# A Nanobody Facing a Cyanobacterial SPOR Domain-Containing Protein

The target is a SPOR domain-containing protein from Cyanobacteriota; the sequence may be one domain of it.

Target: MFSPVYSLRSGDSFMVPTGLVFVRFAEGVPAESHQDAIEQAGYKINEIPPYAPHAAWVYAQSGEIADALSQLSKLEAIPDVENVEPQMLMQRSHR

Starting nanobody, the first template: QVQLVESGGGLVQPGRSLRLSCAASGYSISLYRSAWYRQAPGKQRELVASILVAGITKYADSVKGRFTISRDNGKNTVYLQMNSLKPEDTAVYYCNVGENEYWGQGTQVTVSS

Predicted complex (target, then binder):
């Protein structure tokens, strides 16, 4: 699995997607209760953080990072979703 | 380094409009939730509006139908159009990008006769 490199910023820094996407539901709504909707959107739950049971890290069922980034609107359409955020690592070009 | 700079606040009469801008530098806003919060004196900061990465918008009940959040990814800027302003909209307005990660310094909006 390869991560595409994106230049999402001006200057000498750029962001590299990992393929994980953070999904946060409304407070009090367990992410597990929307597991079927996440799967219908084309994703799978990777992890539900114990400190935030209303959130989940998800990944595209295809395993492709490009699919995880291109289908974010399907996650945003799930009831009770308040944020959807792809995980990005900052990569500096200076040393 | 990441910066968010709000502008567009001011003193206006009730019923008038203002447009707030939040220009981001140091990273692209295109992959993050953007939001406007406000805080009136003696009150807790509250979410006013948010726009998600793929464009879904959400609003506090007190501003629905009057305020519109929007984003221009090419200018790396998020906006809040505030119509039909009321005295209860008086507050410092803050731009937020990410999961509460980056914040502007705030811009004052005062709605008074």
């Amino acid at each position: 699995m390869f991560s595409p490199v994106y230049s999402l910023r001006s200057g000498d820094s750029f962001m590299v997607p990992t393929g994980l996407v953070f999904v946060r539901f409304a407070e009090g709504v367990p992410a597990e209760s929307h597991q079927d909707a996440i799967e219908q959107a084309g994703y799978k739950i990777n992890e539900i953080p114990p400190y935030a049971p209303h959130a989940a890290w998800v990944y595209a069922q295809s395993g492709e990072i490009a699919d995880a980034l291109s289908q974010l609107s399907k996650l945003e359409a799930i009831p009770d979703v308040e944020n959807v955020e792809p995980q990005m690592l900052m990569q500096r070009s200076h040393r | 380094q990441v910066q968010l700079v709000e502008s567009g606040g001011g003193l206006v009469q009730p019923g008038r409009s203002l447009r707030l801008s939040c220009a981001a530098s140091g990273y692209s806003i295109s992959l993050y939730r953007s939001a406007w919060y406000r805080q009136a004196p003696g009150k807790q900061r509250e979410l006013v509006a948010s726009i998600l990465v793929a464009g879904i918008t959400k609003y506090a009940d007190s501003v629905k139908g009057r305020f519109t959040i929007s984003r221009d990814n090419g200018k790396n800027t998020v906006y809040l159009q505030m119509n039909s302003l009321k005295p209860e909209d008086t507050a410092v307005y803050y731009c937020n990008v990410g999961e509460n990660e980056y914040w502007g310094q705030g811009t004052q909006v005062t709605v008074s006769s």

Nothing here was made or measured in a laboratory: the structures are computed, and every effect on binding is a prediction. Residues are numbered sequentially along each chain, not by an antibody scheme.

## CDR2 and CDR1: binder positions 52 and 31

Trial 1 made the edit L52R in CDR2 of the binder. Predicted binding was about the same, so the starting design remained the template. L52 had packed on E76, E82 and N83 of the target. R52 kept only E76 among these, adding a salt bridge with it and side-chain hydrogen bonds to the backbone of target E76 and V81. The modelled pose shifted, and the binder's G55 and I56 lost their backbone hydrogen bonds to E76. The new charge pairing was probably offset by these losses.

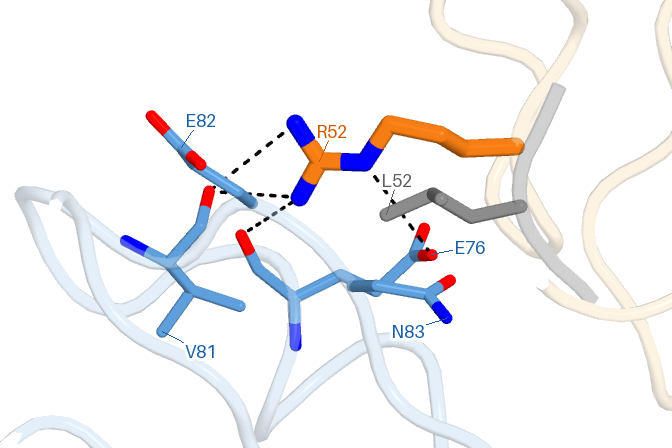
L52R beside target residues E76, V81, E82 and N83, with the old side chain in gray, the new one in orange and the target's residues in blue. These views use one predicted model apiece and draw its polar contacts as dashes; some don't hold up in repeat predictions, and the text doesn't count them.

Trial 2 made the edit L31F in CDR1. It is predicted to improve binding by a large margin, and F31 was carried forward into the template. L31 had packed on target L8 and M88, both on strands. F31 kept M88, left L8, and reached M15 and P86. Elsewhere in the binder, R33 gained a backbone hydrogen bond to target E85, and V53 now packed on E85 and P86. A larger, aromatic side chain plausibly suits this nonpolar patch of the target better than leucine does.

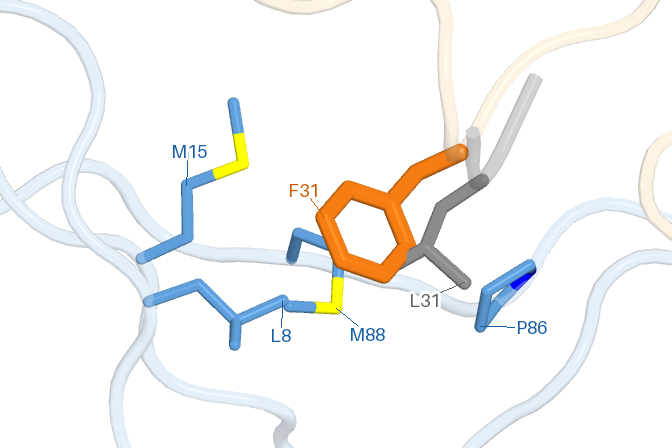
L31F beside target residues L8, M15, P86 and M88.

## CDR3 and the end of CDR2: binder positions 98 and 58

Trial 3 made the edit G98E in CDR3. The result was a large predicted loss, and the template kept its glycine. G98 had made only slight contact with target E85. With E98 in place, the modelling gave no arrangement that could be trusted, so no new contact can be described. A likely reason is charge: the edit puts a second acidic side chain near the acidic E85.

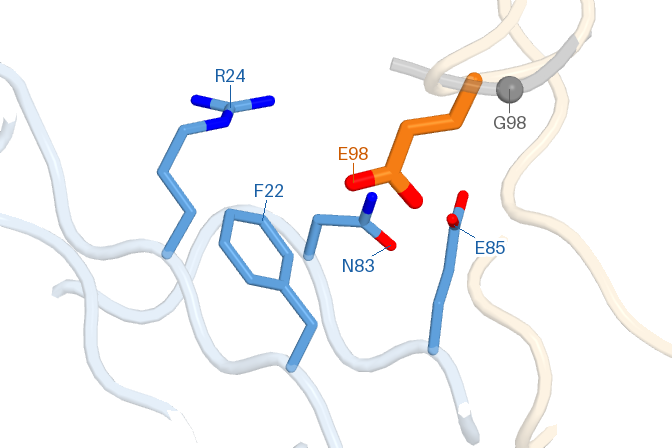
G98E, with the variant laid onto the template's pose, near target residues F22, R24, N83 and E85.

Trial 4 made the edit K58M at the far end of CDR2. Predicted binding was far weaker, and K58 stayed. In the template, the side chain of K58 formed a hydrogen bond to the backbone of V81, in a loop of the target. The M58 variant had no reliable modelled pose. Methionine is also long, but its nonpolar side chain cannot replace that hydrogen bond, which may account for the loss.

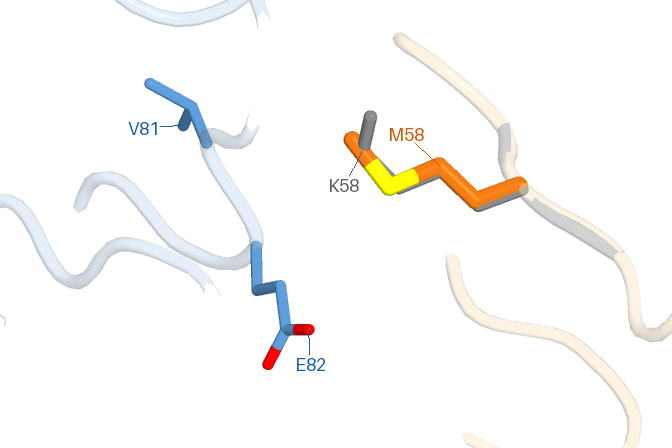
K58M, with the variant laid onto the template's pose, near target residues V81 and E82.

Trial 5 returned to the same position with K58N. This edit too is predicted to impair binding severely, and the template was unchanged. Where K58 had bonded to the backbone of target V81, N58 held no lasting contact with the target at all. Asparagine is polar and could in principle form a hydrogen bond, but it is much shorter than lysine. Seen beside K58M, this suggests that the position needs both length and a polar end.

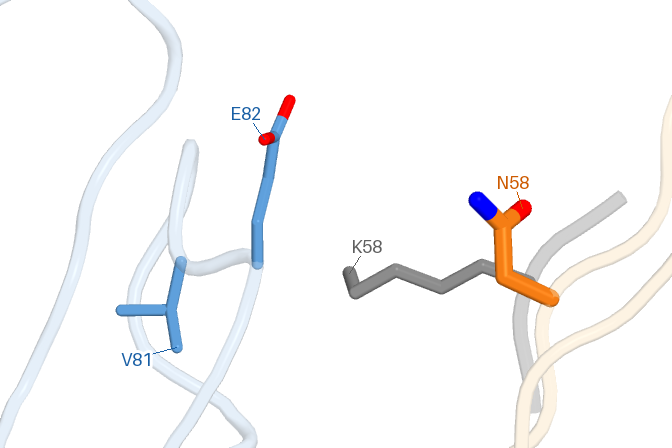
K58N near target residues V81 and E82.

## Along CDR2 and back to CDR1: binder positions 52, 53 and 27

Trial 6 made the edit L52T. A large predicted loss followed, and L52 was retained. The leucine packed on target E76, E82 and N83, touching a helix and a neighboring strand at once. For T52 no dependable pose emerged, so its own contacts cannot be read. Threonine is smaller and more polar than leucine, and probably offers too little nonpolar surface to fill the same space.

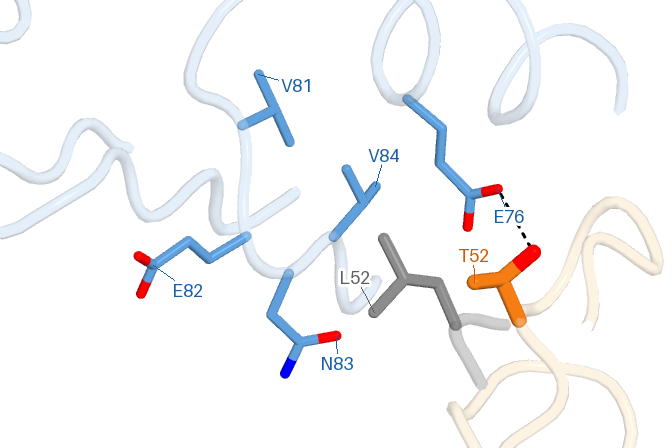
L52T near target residues E76, V81, E82, N83 and V84.

Trial 7 made the edit V53R, one position further along CDR2. Predicted binding was plainly weaker, and V53 stayed in the template. V53 had packed on target L72, E85 and P86 and made a backbone hydrogen bond to E76. R53 kept only the packing on L72 and gained a salt bridge with E76. The pose moved: the binder's Y32 and E99 picked up hydrogen bonds at P86 and E85, while F31 lost M15 and L52 lost E76 and E82. The new salt bridge apparently did not repay the packing given up.

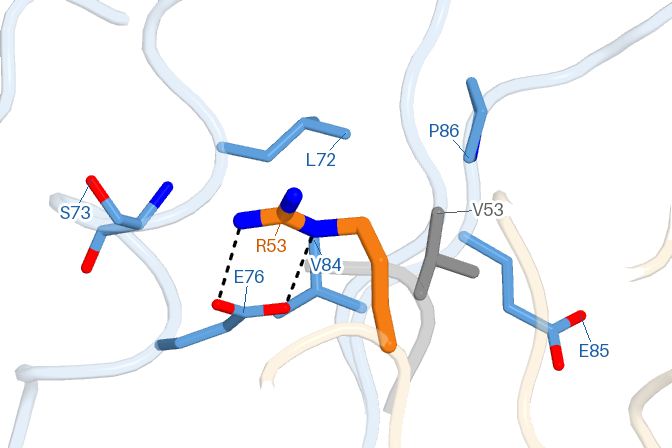
V53R near target residues L72, S73, E76, V84, E85 and P86.

Trial 8 made the edit Y27R near the start of CDR1. It brought a predicted gain, and R27 entered the template. Y27 had only grazed target M90, whereas R27 packed firmly against it. That closer contact is the one visible change at the interface. The contacts do not show why arginine should manage this better than tyrosine, which is also large, so the cause of the gain remains open.

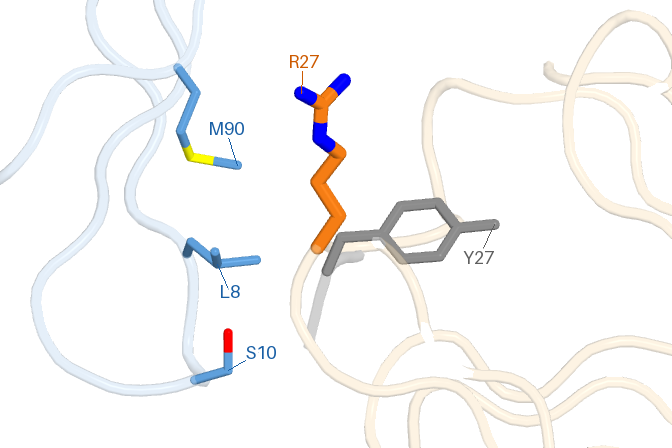
Y27R near target residues L8, S10 and M90.

## Around target residues N83 and R24: binder positions 52, 33 and 99

Trial 9 made the edit L52Q. Predicted binding was far weaker, and the leucine stayed once more. In the template it still packed on target E76, E82 and N83; with Q52 the modelling settled on no convincing pose. Glutamine is close to leucine in size but ends in a polar group, so the result hints that size alone does not satisfy this position and that its nonpolar character matters.

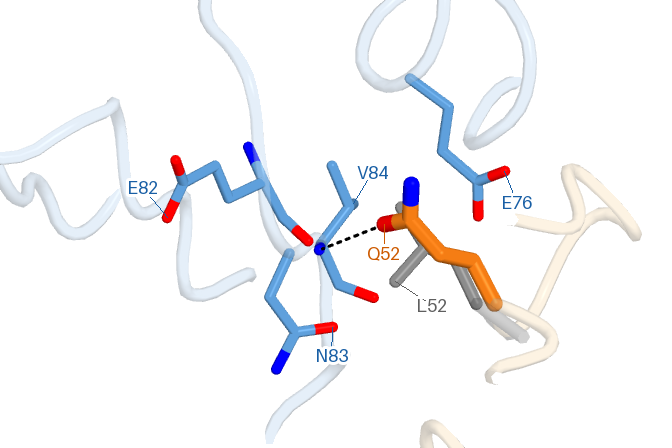
L52Q near target residues E76, E82, N83 and V84.

Trial 10 made the edit R33Y in CDR1. This is predicted to impair binding strongly, and R33 was kept. The arginine sat close to target R24, a pairing of like charges, but it also packed on N83 and made a backbone hydrogen bond to E85. Removing the like charge might have been expected to help. Instead, Y33 gave no trustworthy pose, and the contacts do not explain why the loss was so large.

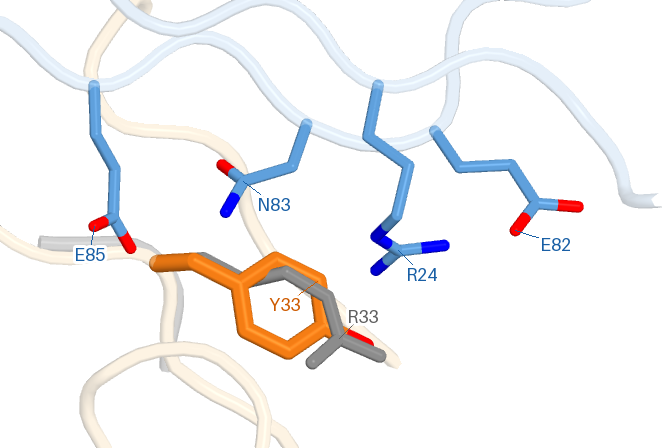
R33Y, with the variant laid onto the template's pose, near target residues R24, E82, N83 and E85.

Trial 11 made the edit E99H in CDR3. The outcome was a large predicted loss, so E99 remained. E99 had formed a salt bridge with target R24 and a hydrogen bond to N83, and had packed on F22, R24 and N83, despite lying close to the like-charged E85. H99 kept only the packing on R24 and N83. Nearby, the binder's L52 lost N83, V53 lost E85, and E101 came close to E85. Losing the negative charge opposite R24 is the likeliest reason for the weaker prediction.

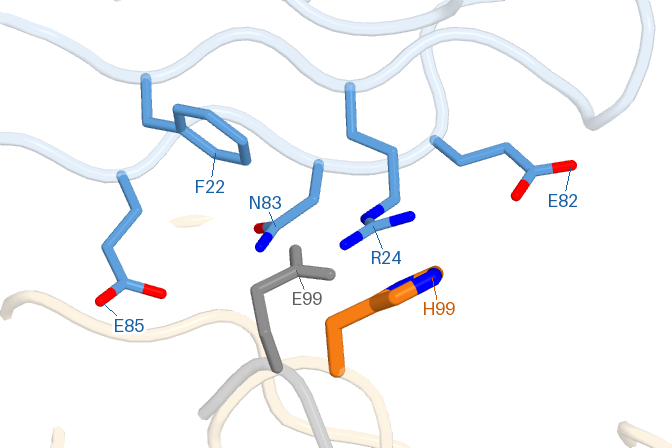
E99H near target residues F22, R24, E82, N83 and E85.

## CDR2 against the target's helix: binder positions 56 and 54

Trial 12 made the edit I56T. Predicted binding was stronger, and T56 joined the template. I56 had packed on target E76, a helix residue, and made a backbone hydrogen bond to it. T56 kept both contacts and added a hydrogen bond from its side chain to E76, though the neighboring G55 lost its own backbone bond there. Threonine's hydroxyl group probably suits an acidic partner better than isoleucine's purely nonpolar side chain.

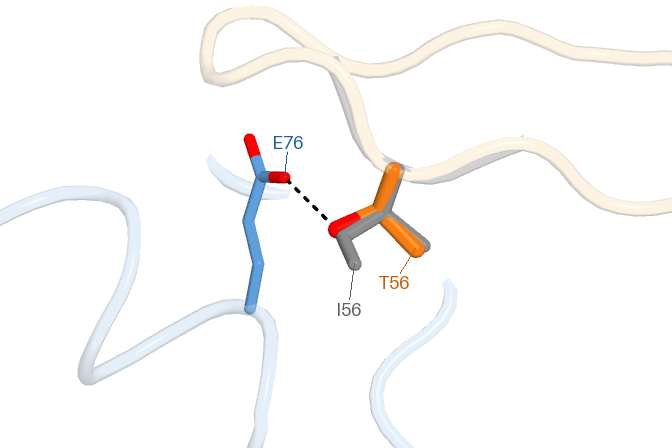
I56T beside target residue E76.

Trial 13 made the edit A54G. A large predicted loss resulted, and the template held on to its alanine. A54 had packed on target L72, S73 and E76 while making a backbone hydrogen bond to E76. G54 kept the hydrogen bond but lost all of the packing. The difference between the two residues is a single methyl group, which suggests that even this small nonpolar contact against the helix matters.

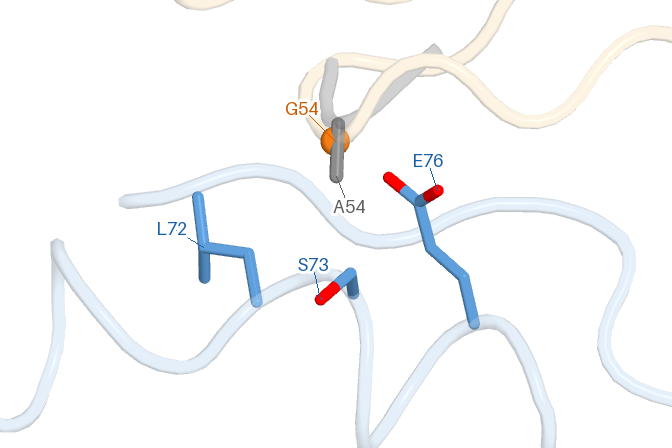
A54G beside target residues L72, S73 and E76.

## The edge of CDR1 and the middle of CDR2: binder positions 26, 52 and 27

Trial 14 made the edit G26L at the edge of CDR1. Predicted binding hardly changed, and the template kept G26. The glycine had brushed against target L8 and M90; L26 touched only L8, and just as lightly. The added nonpolar side chain apparently found no firm place on the target, which fits the absence of any clear effect.

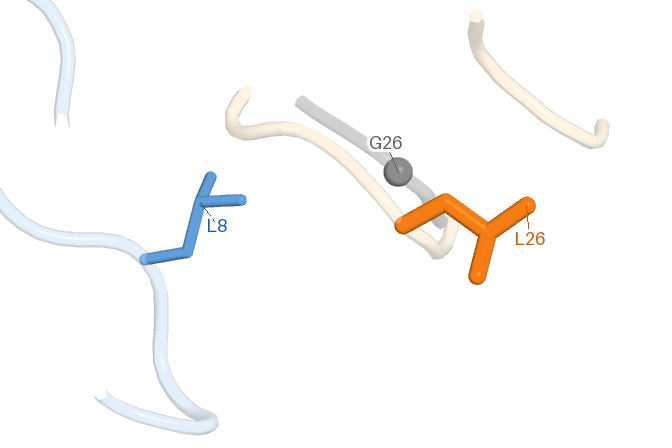
G26L beside target residue L8.

Trial 15 made the edit L52V. Although it exchanged one nonpolar residue for another, predicted binding was far weaker, and L52 stayed. V52 still packed on target E76 and N83 but no longer on E82. The binder's K58 also lost its side-chain hydrogen bond to the backbone of V81. Valine is smaller than leucine, and probably fills this space less completely.

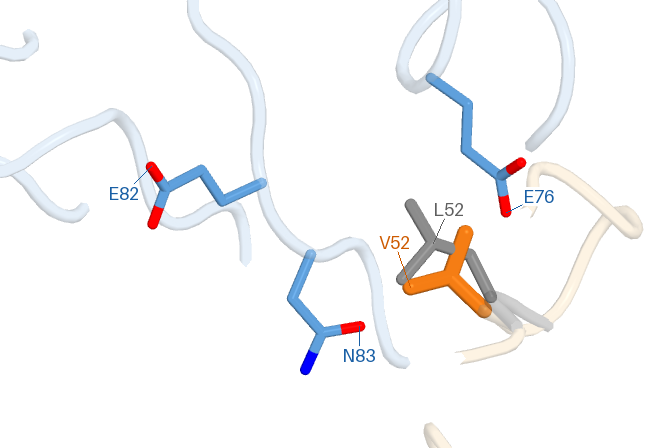
L52V beside target residues E76, E82 and N83.

Trial 16 made the edit R27D, reversing the charge at that position. The prediction was roughly level, and R27 was retained. D27 still packed on target M90 and added hydrogen bonds to S10 from both its backbone and its side chain. At the same time, the binder's F31 lost its packing on Y6 and Y32 lost M15. The new polar contacts may simply have balanced the nonpolar ones lost.

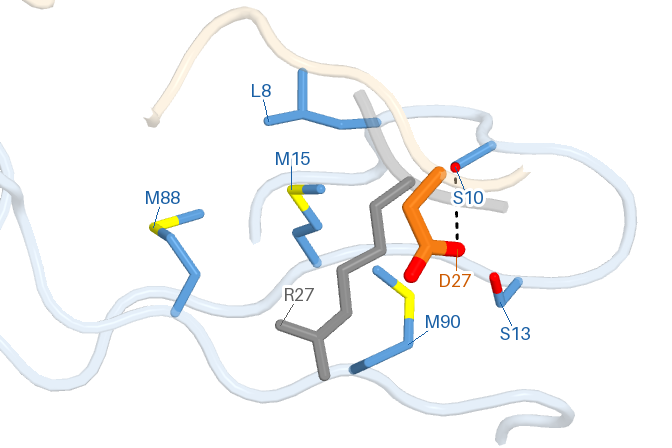
R27D near target residues L8, S10, S13, M15, M88 and M90.

Trial 17 made the edit L52Y. It is predicted to impair binding strongly, and the template kept L52. Y52 still packed on target E76, E82 and N83, and its side chain even gained a hydrogen bond to the backbone of E82. Elsewhere, the binder's A54 lost its packing on E76, and E99 moved away from the like-charged E85. These contacts do not account for so large a loss; tyrosine's extra bulk is one possibility.

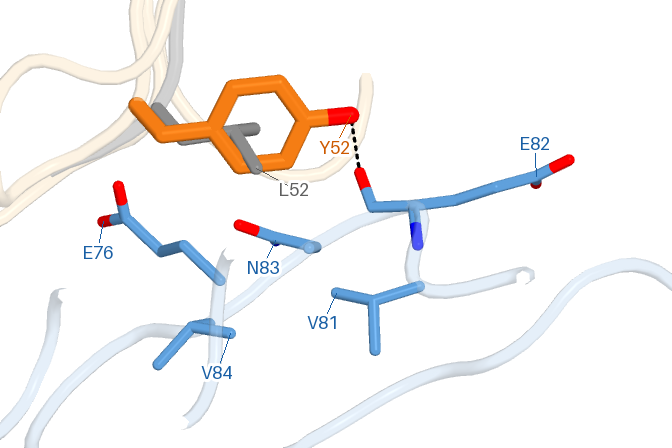
L52Y near target residues E76, V81, E82, N83 and V84.

## The resulting complex

The best design is therefore the template carrying Y27R, L31F and I56T. Its predicted binding is far stronger than that of the starting nanobody.

Final nanobody: QVQLVESGGGLVQPGRSLRLSCAASGRSISFYRSAWYRQAPGKQRELVASILVAGTTKYADSVKGRFTISRDNGKNTVYLQMNSLKPEDTAVYYCNVGENEYWGQGTQVTVSS

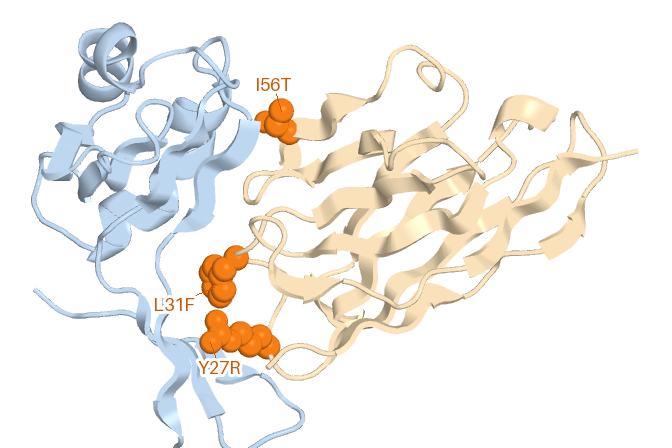
The whole final complex, with the target in pale blue, the binder in pale orange and the side chains that differ from the start as orange spheres.

## What this target wants from a binder

The predictions favor a large aromatic side chain at binder position 31, where phenylalanine meets target M15, P86 and M88 as well as Y6. Position 27 is more tolerant: arginine was favored over tyrosine, yet aspartate did about as well as arginine.

In CDR2, position 52 favors leucine. Smaller, polar and aromatic replacements all fared far worse; arginine matched leucine, but only in the starting design, before F31 was present. Position 53 favors a nonpolar valine over arginine, and 54 needs at least alanine's methyl group. Position 56 favors a small side chain that can hydrogen-bond to target E76, and 58 a long one that reaches the backbone of V81.

Across from target R24, position 99 favors a negative charge. Position 33 favors arginine over tyrosine, for reasons the contacts leave unclear.

The predictions advise against adding acid near target E85, as at position 98, and against trading good nonpolar packing for a lone salt bridge. They also suggest that a new contact is no guarantee of a gain: what the edit gives up elsewhere counts as well.